# Antibody Fv variants against a Streptomyces peptidoglycan binding-like domain-containing protein

The target was a peptidoglycan binding-like domain-containing protein from Streptomyces, possibly a single domain of it.

Target sequence: MDRLPSHEPPPSPTPILRFGDSGPEVESLQRLLVRKGLYKGKIHGRFDRGVRQALSKFQLALRIENDEWGTYGPATRRALEE

Starting Fv, numbered sequentially along each chain: VH: QVQLQESGPGLVKPSETLSLTCTVSGFSISTDSLHWVRQAPGKGLEWLGVIYNDEFPNYNTPFTSRLTISVDTSKNQFSLKLSSVTAADTAVYYCAREEEDAFDHWGQGTLVTVSS VL: EIVLTQSPDFQSVTPKEKVTITCRASQSVKGFLHWYQQKPDQSPKLLIKHASTLASGIPSRFSGSGSGTDFTLTINSLEAEDAATYYCQQTYSELLTFGQGTKLEIK

Folding the sequences together gives this model.
Amino acid sequence: MDRLPSHEPPPSPTPILRFGDSGPEVESLQRLLVRKGLYKGKIHGRFDRGVRQALSKFQLALRIENDEWGTYGPATRRALEE
Amino acid sequence: QVQLQESGPGLVKPSETLSLTCTVSGFSISTDSLHWVRQAPGKGLEWLGVIYNDEFPNYNTPFTSRLTISVDTSKNQFSLKLSSVTAADTAVYYCAREEEDAFDHWGQGTLVTVSS
Amino acid sequence: EIVLTQSPDFQSVTPKEKVTITCRASQSVKGFLHWYQQKPDQSPKLLIKHASTLASGIPSRFSGSGSGTDFTLTINSLEAEDAATYYCQQTYSELLTFGQGTKLEIK
């Protein structure tokens, strides 16, 4: 177990979101992507090609290499949600 | 109002390059996915490729060595170049906009005939 | 490559009848299946997106169902203007594919 400086253990990770997923987590992602100007589709809670494309563009621009391209993994989440 | 219109020569000689332009209006070409689809006479629809957000082309496997899809945002134009054509490339060529994965707007199509 | 196989290839139908067209995918496309109508010498027109969502301006006699590999387009009371070729399309793969088409004619 890594020792964190004066911090509690990190929270349990949220699930990785990927193409074909659906639900409120995808809906929240869509709202965030719209707010950042990265996604032009509807907020329907489906991880569609538009969501995948927006994430890939974001990952490329920020050189995020630790997540699978086009997925909402931990590194991509940290970068987008800041 | 969203509109797409294909233009280009209707006749191309074998071994030459087919070059088409799709002029768009009513949406931003830099933020949407734009596709090329073709239909040989009497045949079904064949997807050729896409450019995502004017930056990310992806081509159907048979065309990866011959197809270039590009965009000129200053002219609201979306282009297709298909090199080394043969009679098998004779078709009606369509450009189409993708919204929420579906092709909600299509151009009228332009017939390109490859003939000696 | 995901192959979409439509059935039937051709059907001659009487107005007011219920028409059913099927599309079978060679592997799961989840809900990423769309339907288009193409009349002679016209561009395709979006009918149904995501298996069951009616596109804007499409009459309610059209409906779609299915998920995974088996999908159905239904026309509940055929109109003469519905004579056309119908295509399914999957957008789950990065390599998009269309079904071979189903031609409907009016008797």

All structures and effects came from comparing computed models of the interface; none was measured.

## Heavy-chain p.Ser33Asp + p.Tyr52Trp + p.Asp101Gly

These replacements fell in CDR-H1, CDR-H2 and CDR-H3. The starting Fv could not be placed reliably on the target, so its contacts were unknown. In the computational screen, the combination was predicted to weaken binding. Its placement was also uncertain, leaving no structural explanation.

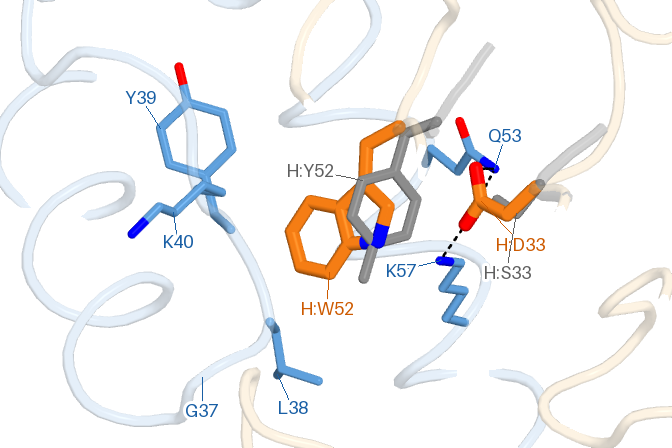
Heavy-chain p.Tyr52Trp + p.Ser33Asp near target Tyr39 and Gln53, with the old binder overlaid on the new pose (old side chains gray, new orange, target blue). In every panel, a dashed line is a polar contact in that particular model; some don't hold up in repeat predictions, and the text doesn't count them.

## Heavy-chain p.Ser33Asn + p.Asp101Ile + light-chain p.Phe32Trp

The original residues, in CDR-H1, CDR-H3 and CDR-L1, had no assignable partners. After their replacement, predicted affinity was lower. No dependable binding mode emerged to show why.

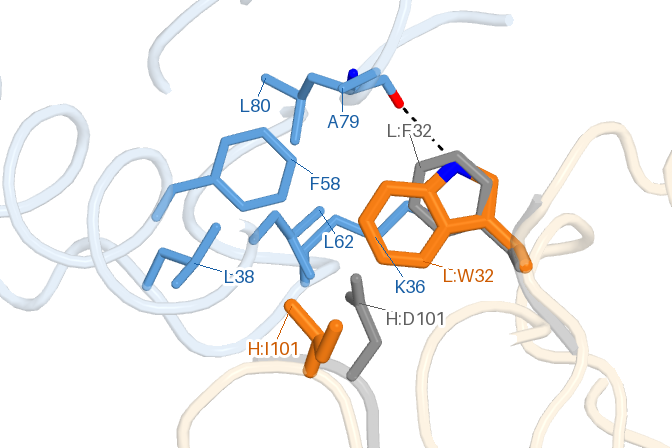
Light-chain p.Phe32Trp + heavy-chain p.Asp101Ile near target Leu38 and Phe58, with the old binder overlaid on the new pose.

## Heavy-chain p.Asp101Glu + light-chain p.Tyr92Leu

A CDR-H3 acid was lengthened and a CDR-L3 ring removed, both at positions without known contacts. The variant was annotated as affinity-lowering in the prediction. Its interface stayed unresolved, and the starting Fv remained the incumbent.

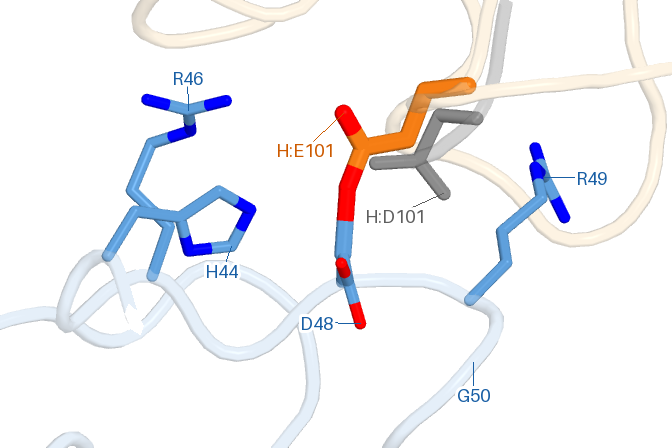
Heavy-chain p.Asp101Glu near target Arg46, Asp48 and Arg49.

## Heavy-chain p.Asn53Asp + p.Asp54Asn + light-chain p.Lys30Arg

These replacements moved a negative charge one position along CDR-H2 and exchanged basic residues in CDR-L1; the earlier contacts were undefined. The set was predicted to strengthen binding greatly and became the incumbent.

A defined interface appeared. Heavy-chain Asp53 lay against target Tyr39, Lys40 and Gly41, hydrogen-bonding to the backbone of the last two. Heavy-chain Asn54 hydrogen-bonded to target Gln53 and the Leu38 backbone, while light-chain Arg30 grazed target Arg18. A carboxylate can accept bonds from backbone NH groups and an amide can donate to a carbonyl, so the swap plausibly matched this target loop, although no replacement was isolated.

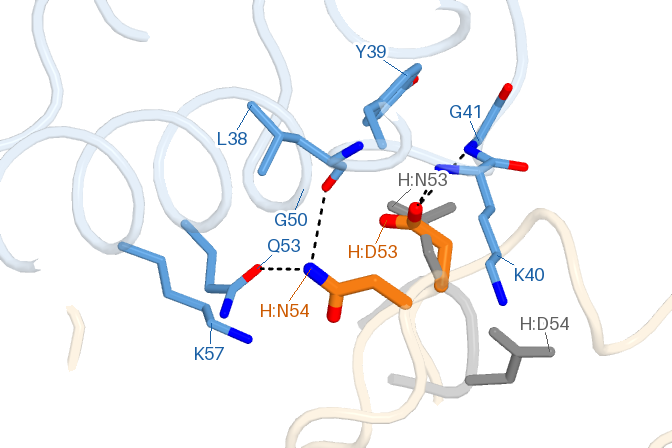
Heavy-chain p.Asn53Asp + p.Asp54Asn near target Leu38 to Gly41, with the old binder overlaid on the new pose.

## Heavy-chain p.Ser30Met + p.Phe56Glu + p.Glu100Thr

Heavy-chain Ser30 (CDR-H1) had brushed target Lys40, Phe56 (CDR-H2) had rested on target Gln53 and Lys57, and Glu100 (CDR-H3) on target Arg46. After the replacements, modelled affinity was much lower. The Fv could no longer be placed reliably, perhaps because it lost aromatic packing on the helix, an acid beside an arginine, or both.

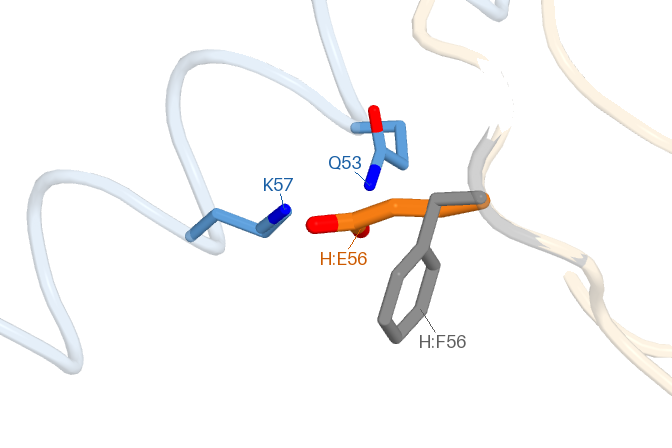
Heavy-chain p.Phe56Glu near target Gln53 and Lys57, overlaid on the earlier pose.

## Heavy-chain p.His35Asp + light-chain p.Tyr92Gln

Heavy-chain His35 (CDR-H1) had scarcely reached target Arg49, and light-chain Tyr92 had hydrogen-bonded through its backbone to target Arg52. The variant was annotated as affinity-enhancing in the model, and both replacements were carried forward.

Heavy-chain Asp35 formed a salt bridge with target Arg49. Light-chain Gln92 kept the backbone bond, while light-chain Thr91 lost its own to target Arg49. Pairing this helical arginine with an acid was the likeliest benefit, though the replacements were not separated.

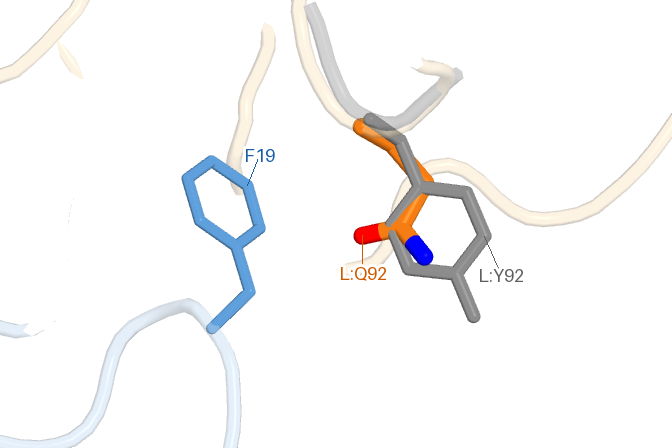
Light-chain p.Tyr92Gln near target Phe19.

## Heavy-chain p.Asp101Asn + light-chain p.Arg30Lys

Heavy-chain Asp101 had packed against target Phe19 and Arg49, and light-chain Arg30 had hydrogen-bonded to the target Phe19 backbone. The screen predicted that the pair would weaken binding sharply. No reliable pose remained. Removing a negative charge beside target Arg49 may have been costly despite the similar shape.

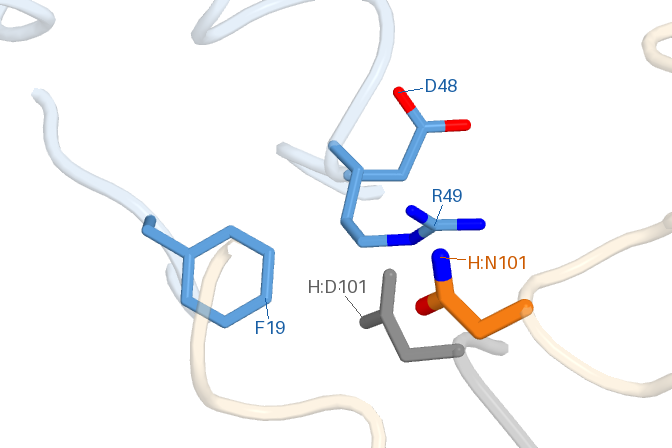
Heavy-chain p.Asp101Asn near target Phe19, Asp48 and Arg49.

## Heavy-chain p.Asn54Asp + p.Phe56Tyr

In CDR-H2, Asn54 had bonded to target Leu38 and Gln53, and Phe56 had covered target Gln53 and Lys57. After both replacements, computed affinity was lower. Heavy-chain Tyr56 still met target Lys57 and made a backbone hydrogen bond to Gln53, but heavy-chain Asp54 only skimmed target Lys40. Losing the amide's hydrogen bonds probably contributed.

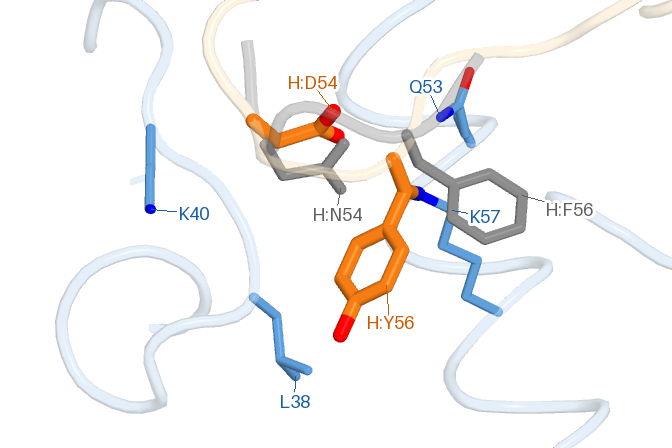
Heavy-chain p.Phe56Tyr + p.Asn54Asp near target Leu38, Gln53 and Lys57.

## Heavy-chain p.Thr31Trp + p.Tyr52Glu + light-chain p.Phe32Ile

Heavy-chain Thr31 (CDR-H1) had lightly touched target Lys40 to Lys42, and heavy-chain Tyr52 had lain on target Arg49, Gly50 and Gln53. Light-chain Phe32 had covered target Phe19 and Gly20. The prediction marked the variant as strongly affinity-lowering. Its placement became uncertain, possibly because two flat rings suited to glycine-containing surfaces were removed.

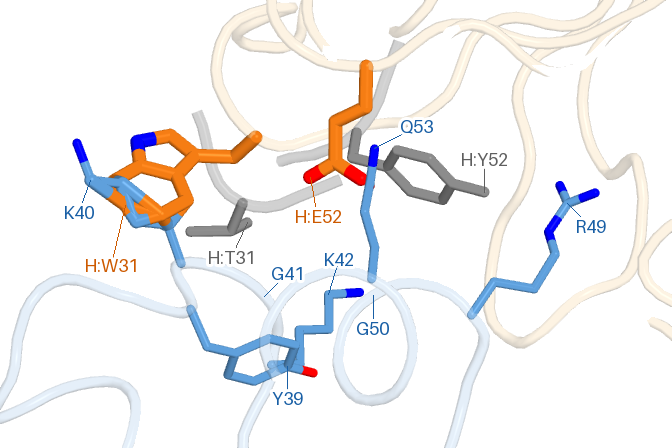
Heavy-chain p.Tyr52Glu + p.Thr31Trp near target Lys40, Arg49 and Gly50.

## Heavy-chain p.Asp53Met + p.Glu55Tyr + p.Phe56Arg

Within CDR-H2, Asp53 had bonded to the target Lys40 and Gly41 backbone, Glu55 had grazed target Lys40, and Phe56 had contacted target Gln53 and Lys57. The replacements were predicted to weaken binding severely. No pose was dependable. Removing two acids and adding an arginine probably suited this lysine-rich surface poorly.

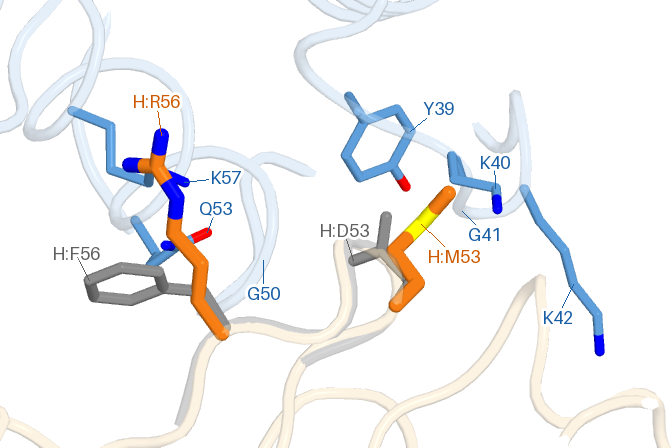
Heavy-chain p.Asp53Met + p.Phe56Arg near target Lys40 and Lys57, overlaid on the earlier pose.

## Heavy-chain p.Tyr52Trp + p.Glu100Asp + light-chain p.Gln92Tyr

Heavy-chain Tyr52 had packed around target Gly50, heavy-chain Glu100 had salt-bridged target Arg46, and the light-chain Gln92 backbone had bonded to target Arg52. After the replacements, expected affinity was lower.

The pose shifted. Heavy-chain Trp52 kept its partners and Asp100 its salt bridge, but heavy-chain Asp100 and Asp101 both approached target Asp48. Light-chain Tyr92 met target Phe19, and light-chain positions 92 and 94 lost their bonds to target Arg52. Repulsion and these losses may have outweighed a new salt bridge from heavy-chain Asp53 to target Lys57.

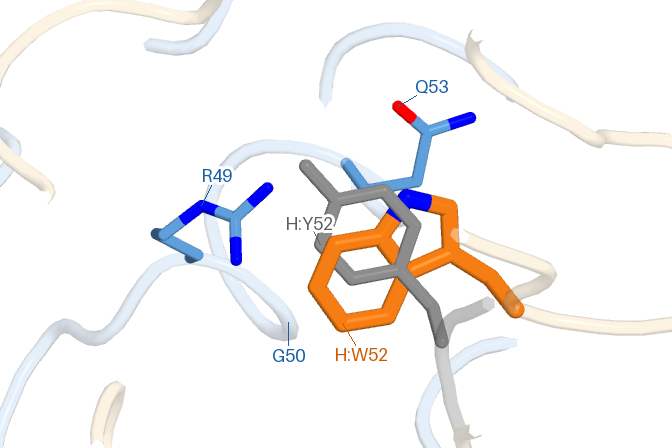
Heavy-chain p.Tyr52Trp near target Arg49, Gly50 and Gln53.

## Heavy-chain p.Asp53His + light-chain p.Arg30Lys + p.Glu94Asp

Heavy-chain Asp53 had held the target backbone at Lys40 and Gly41, and light-chain Arg30 at Phe19; light-chain Glu94 (CDR-L3) had salt-bridged target Arg52. The variant was annotated as roughly affinity-preserving in the model, and the incumbent stayed.

Heavy-chain His53 bonded to the backbone of target Lys40 and Gly50. Light-chain Asp94 kept the salt bridge, light-chain Lys30 had no stable partner, and heavy-chain Asp101 neared the like-charged target Asp48. Gains and losses may have balanced.

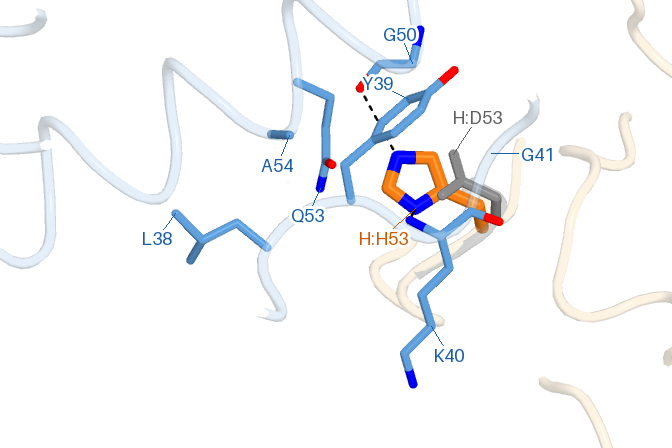
Heavy-chain p.Asp53His near target Tyr39, Lys40 and Gly50.

## Heavy-chain p.Tyr52Leu + p.Asp53Phe + light-chain p.Arg30Tyr

Heavy-chain Tyr52 had rested on the target helix, while heavy-chain Asp53 and light-chain Arg30 had bonded to target loop backbones. The combination was predicted to weaken binding greatly. Its contacts could not be established, but leucine lacks a flat ring and a phenylalanine side chain cannot supply those hydrogen bonds, either of which could have mattered.

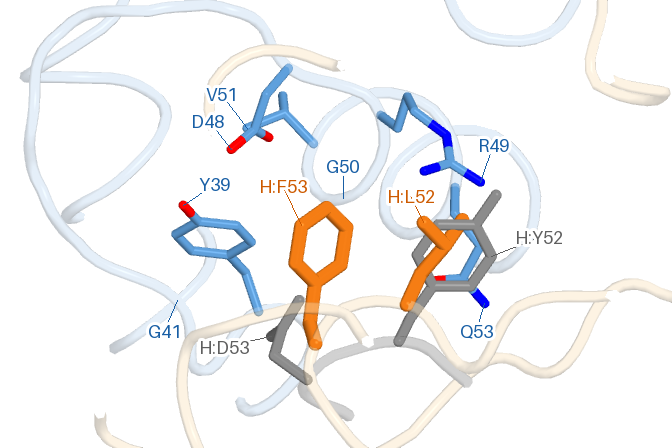
Heavy-chain p.Asp53Phe + p.Tyr52Leu near target Tyr39 and Gly50, overlaid on the earlier pose.

## Heavy-chain p.Asp53Trp + p.Glu100Tyr

These acids had engaged, respectively, the target Lys40–Gly41 backbone and target Arg46. After their replacement, predicted affinity was lower. Both rings packed broadly, heavy-chain Tyr100 bonded to the backbone of target Gly20 and Phe47, and heavy-chain Glu55 gained a salt bridge with target Lys40. These additions apparently did not repay the loss of the acids' hydrogen bonds and salt bridge.

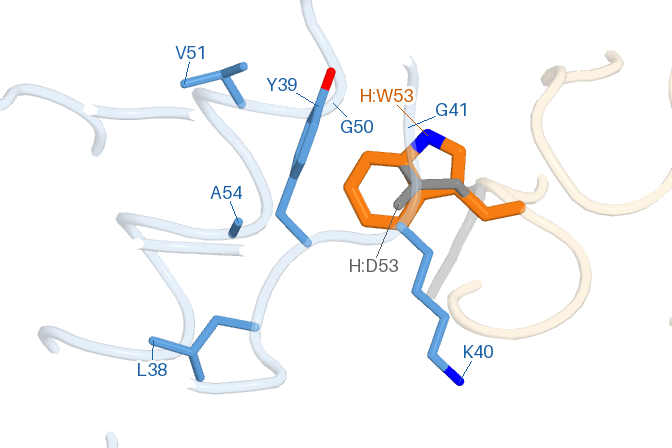
Heavy-chain p.Asp53Trp near target Tyr39, Lys40 and Gly41.

## Heavy-chain p.Glu100Asp + light-chain p.Arg30Lys + p.Phe32Trp

Heavy-chain Glu100 had paired with target Arg46, and the two CDR-L1 residues had engaged the target Phe19–Gly20 loop. The model classed the variant as strongly affinity-lowering. No trustworthy pose survived. Each replacement preserved chemical class, suggesting that reach or size mattered at one or more sites.

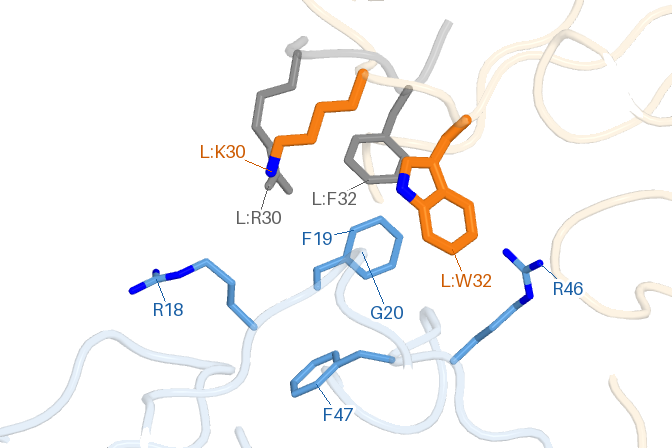
Light-chain p.Phe32Trp + p.Arg30Lys near target Arg18, Phe19 and Gly20.

## Heavy-chain p.Asp53His + p.Asn54Asp + light-chain p.Arg30Lys

The CDR-H2 pair had bonded to target Leu38, Lys40, Gly41 and Gln53, and light-chain Arg30 to target Phe19. In the screen, the set was predicted to weaken binding.

Heavy-chain His53 and light-chain Lys30 behaved much as in the earlier, roughly neutral variant. Heavy-chain Asp54 kept the bond to target Gln53 and salt-bridged Lys57, but lost the target Leu38 backbone bond, again suggesting a need for a donor there.

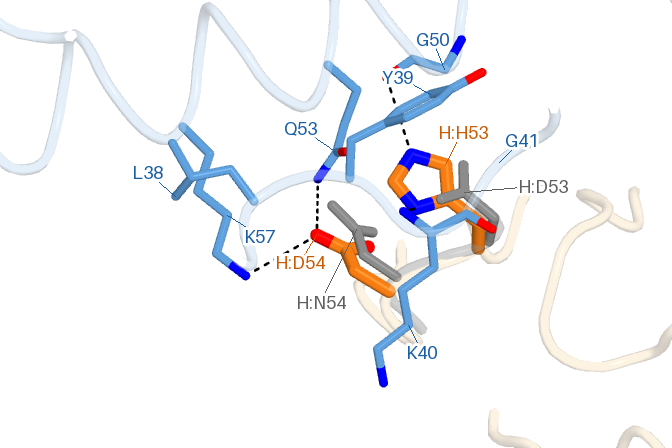
Heavy-chain p.Asp53His + p.Asn54Asp near target Leu38, Gln53 and Lys57.

## Heavy-chain p.Tyr52Phe + light-chain p.Thr91Ile + p.Glu94Asp

Heavy-chain Tyr52 had covered target Arg49, Gly50 and Gln53. In CDR-L3, Thr91 had just reached target Phe19 and Arg52, and Glu94 had salt-bridged the latter. After the replacements, modelled affinity was higher, and the variant became the incumbent.

Heavy-chain Phe52 and light-chain Asp94 preserved the earlier contacts. Light-chain Ile91 packed against target Phe19, and its backbone and that of light-chain Ser93 bonded to target Arg52. Heavy-chain Asp101 added packing against target Asp48. Better hydrophobic contact may have seated CDR-L3, although no single replacement could be credited.

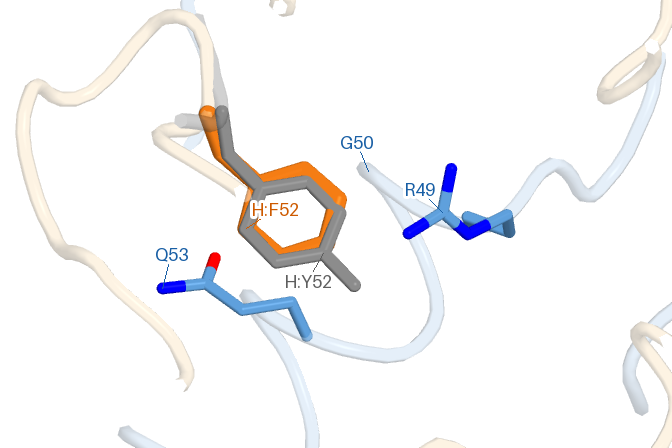
Heavy-chain p.Tyr52Phe near target Arg49, Gly50 and Gln53.

## Heavy-chain p.Asp35His + p.Asp53Asn + light-chain p.Gln92Tyr

Heavy-chain Asp35 had salt-bridged target Arg49, heavy-chain Asp53 had bonded to target Lys40 and Gly41, and light-chain Gln92 to target Arg52. This triple reversion was annotated as affinity-lowering in the prediction.

Heavy-chain Asn53 and light-chain Tyr92 retained those hydrogen bonds. However, heavy-chain His35 only grazed target Arg49, which also lost packing from heavy-chain Glu98 and a backbone bond from heavy-chain Asp101. A loosened acidic cluster around this arginine was the probable cause.

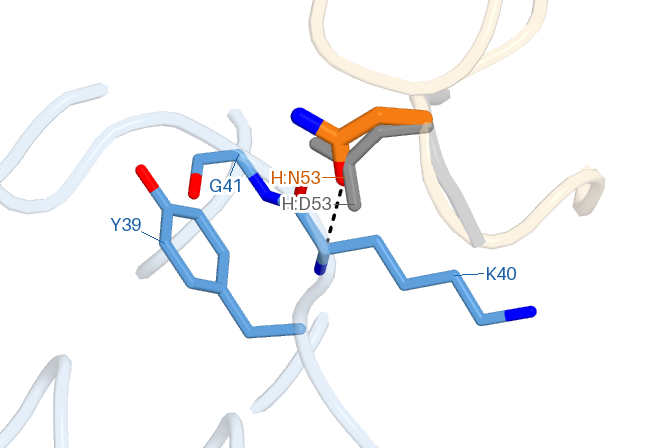
Heavy-chain p.Asp53Asn near target Tyr39, Lys40 and Gly41.

## Final design and target preferences

The best design carried heavy-chain p.His35Asp + p.Tyr52Phe + p.Asn53Asp + p.Asp54Asn and light-chain p.Lys30Arg + p.Thr91Ile + p.Tyr92Gln + p.Glu94Asp. It had a confidently modelled interface and was predicted to bind far better than the starting Fv.

Final sequence: VH: QVQLQESGPGLVKPSETLSLTCTVSGFSISTDSLDWVRQAPGKGLEWLGVIFDNEFPNYNTPFTSRLTISVDTSKNQFSLKLSSVTAADTAVYYCAREEEDAFDHWGQGTLVTVSS VL: EIVLTQSPDFQSVTPKEKVTITCRASQSVRGFLHWYQQKPDQSPKLLIKHASTLASGIPSRFSGSGSGTDFTLTINSLEAEDAATYYCQQIQSDLLTFGQGTKLEIK

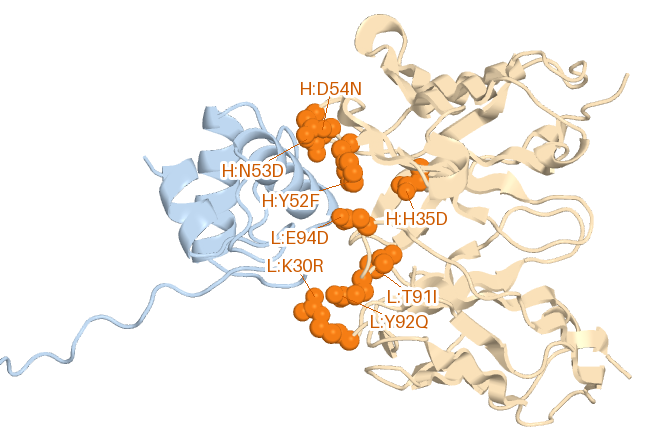
The final complex, with the target pale blue, the binder pale orange and side chains differing from the start as orange spheres.

The predictions favored acids facing the target's basic residues: heavy-chain Asp35, Glu98 and Asp101 around target Arg49, heavy-chain Asp32 at target Lys42, heavy-chain Glu100 at target Arg46, and light-chain Asp94 or Glu94, aided by the CDR-L3 backbone, at target Arg52. For the target's exposed loop backbones, they favored a hydrogen-bonding residue at heavy-chain position 53, an amide at 54 and, less strictly, light-chain Arg30. Preferred packing came from heavy-chain Phe52 and Phe56 on the helix, and light-chain Phe32 and Ile91 on target Phe19.

They disfavored bulky hydrophobic residues at heavy-chain position 53, an acid at 54, and every tested replacement of heavy-chain Phe56, Glu100 or Asp101 or light-chain Phe32. At heavy-chain position 52, only tyrosine and phenylalanine fared well. Because every variant combined replacements, these preferences remained inferences.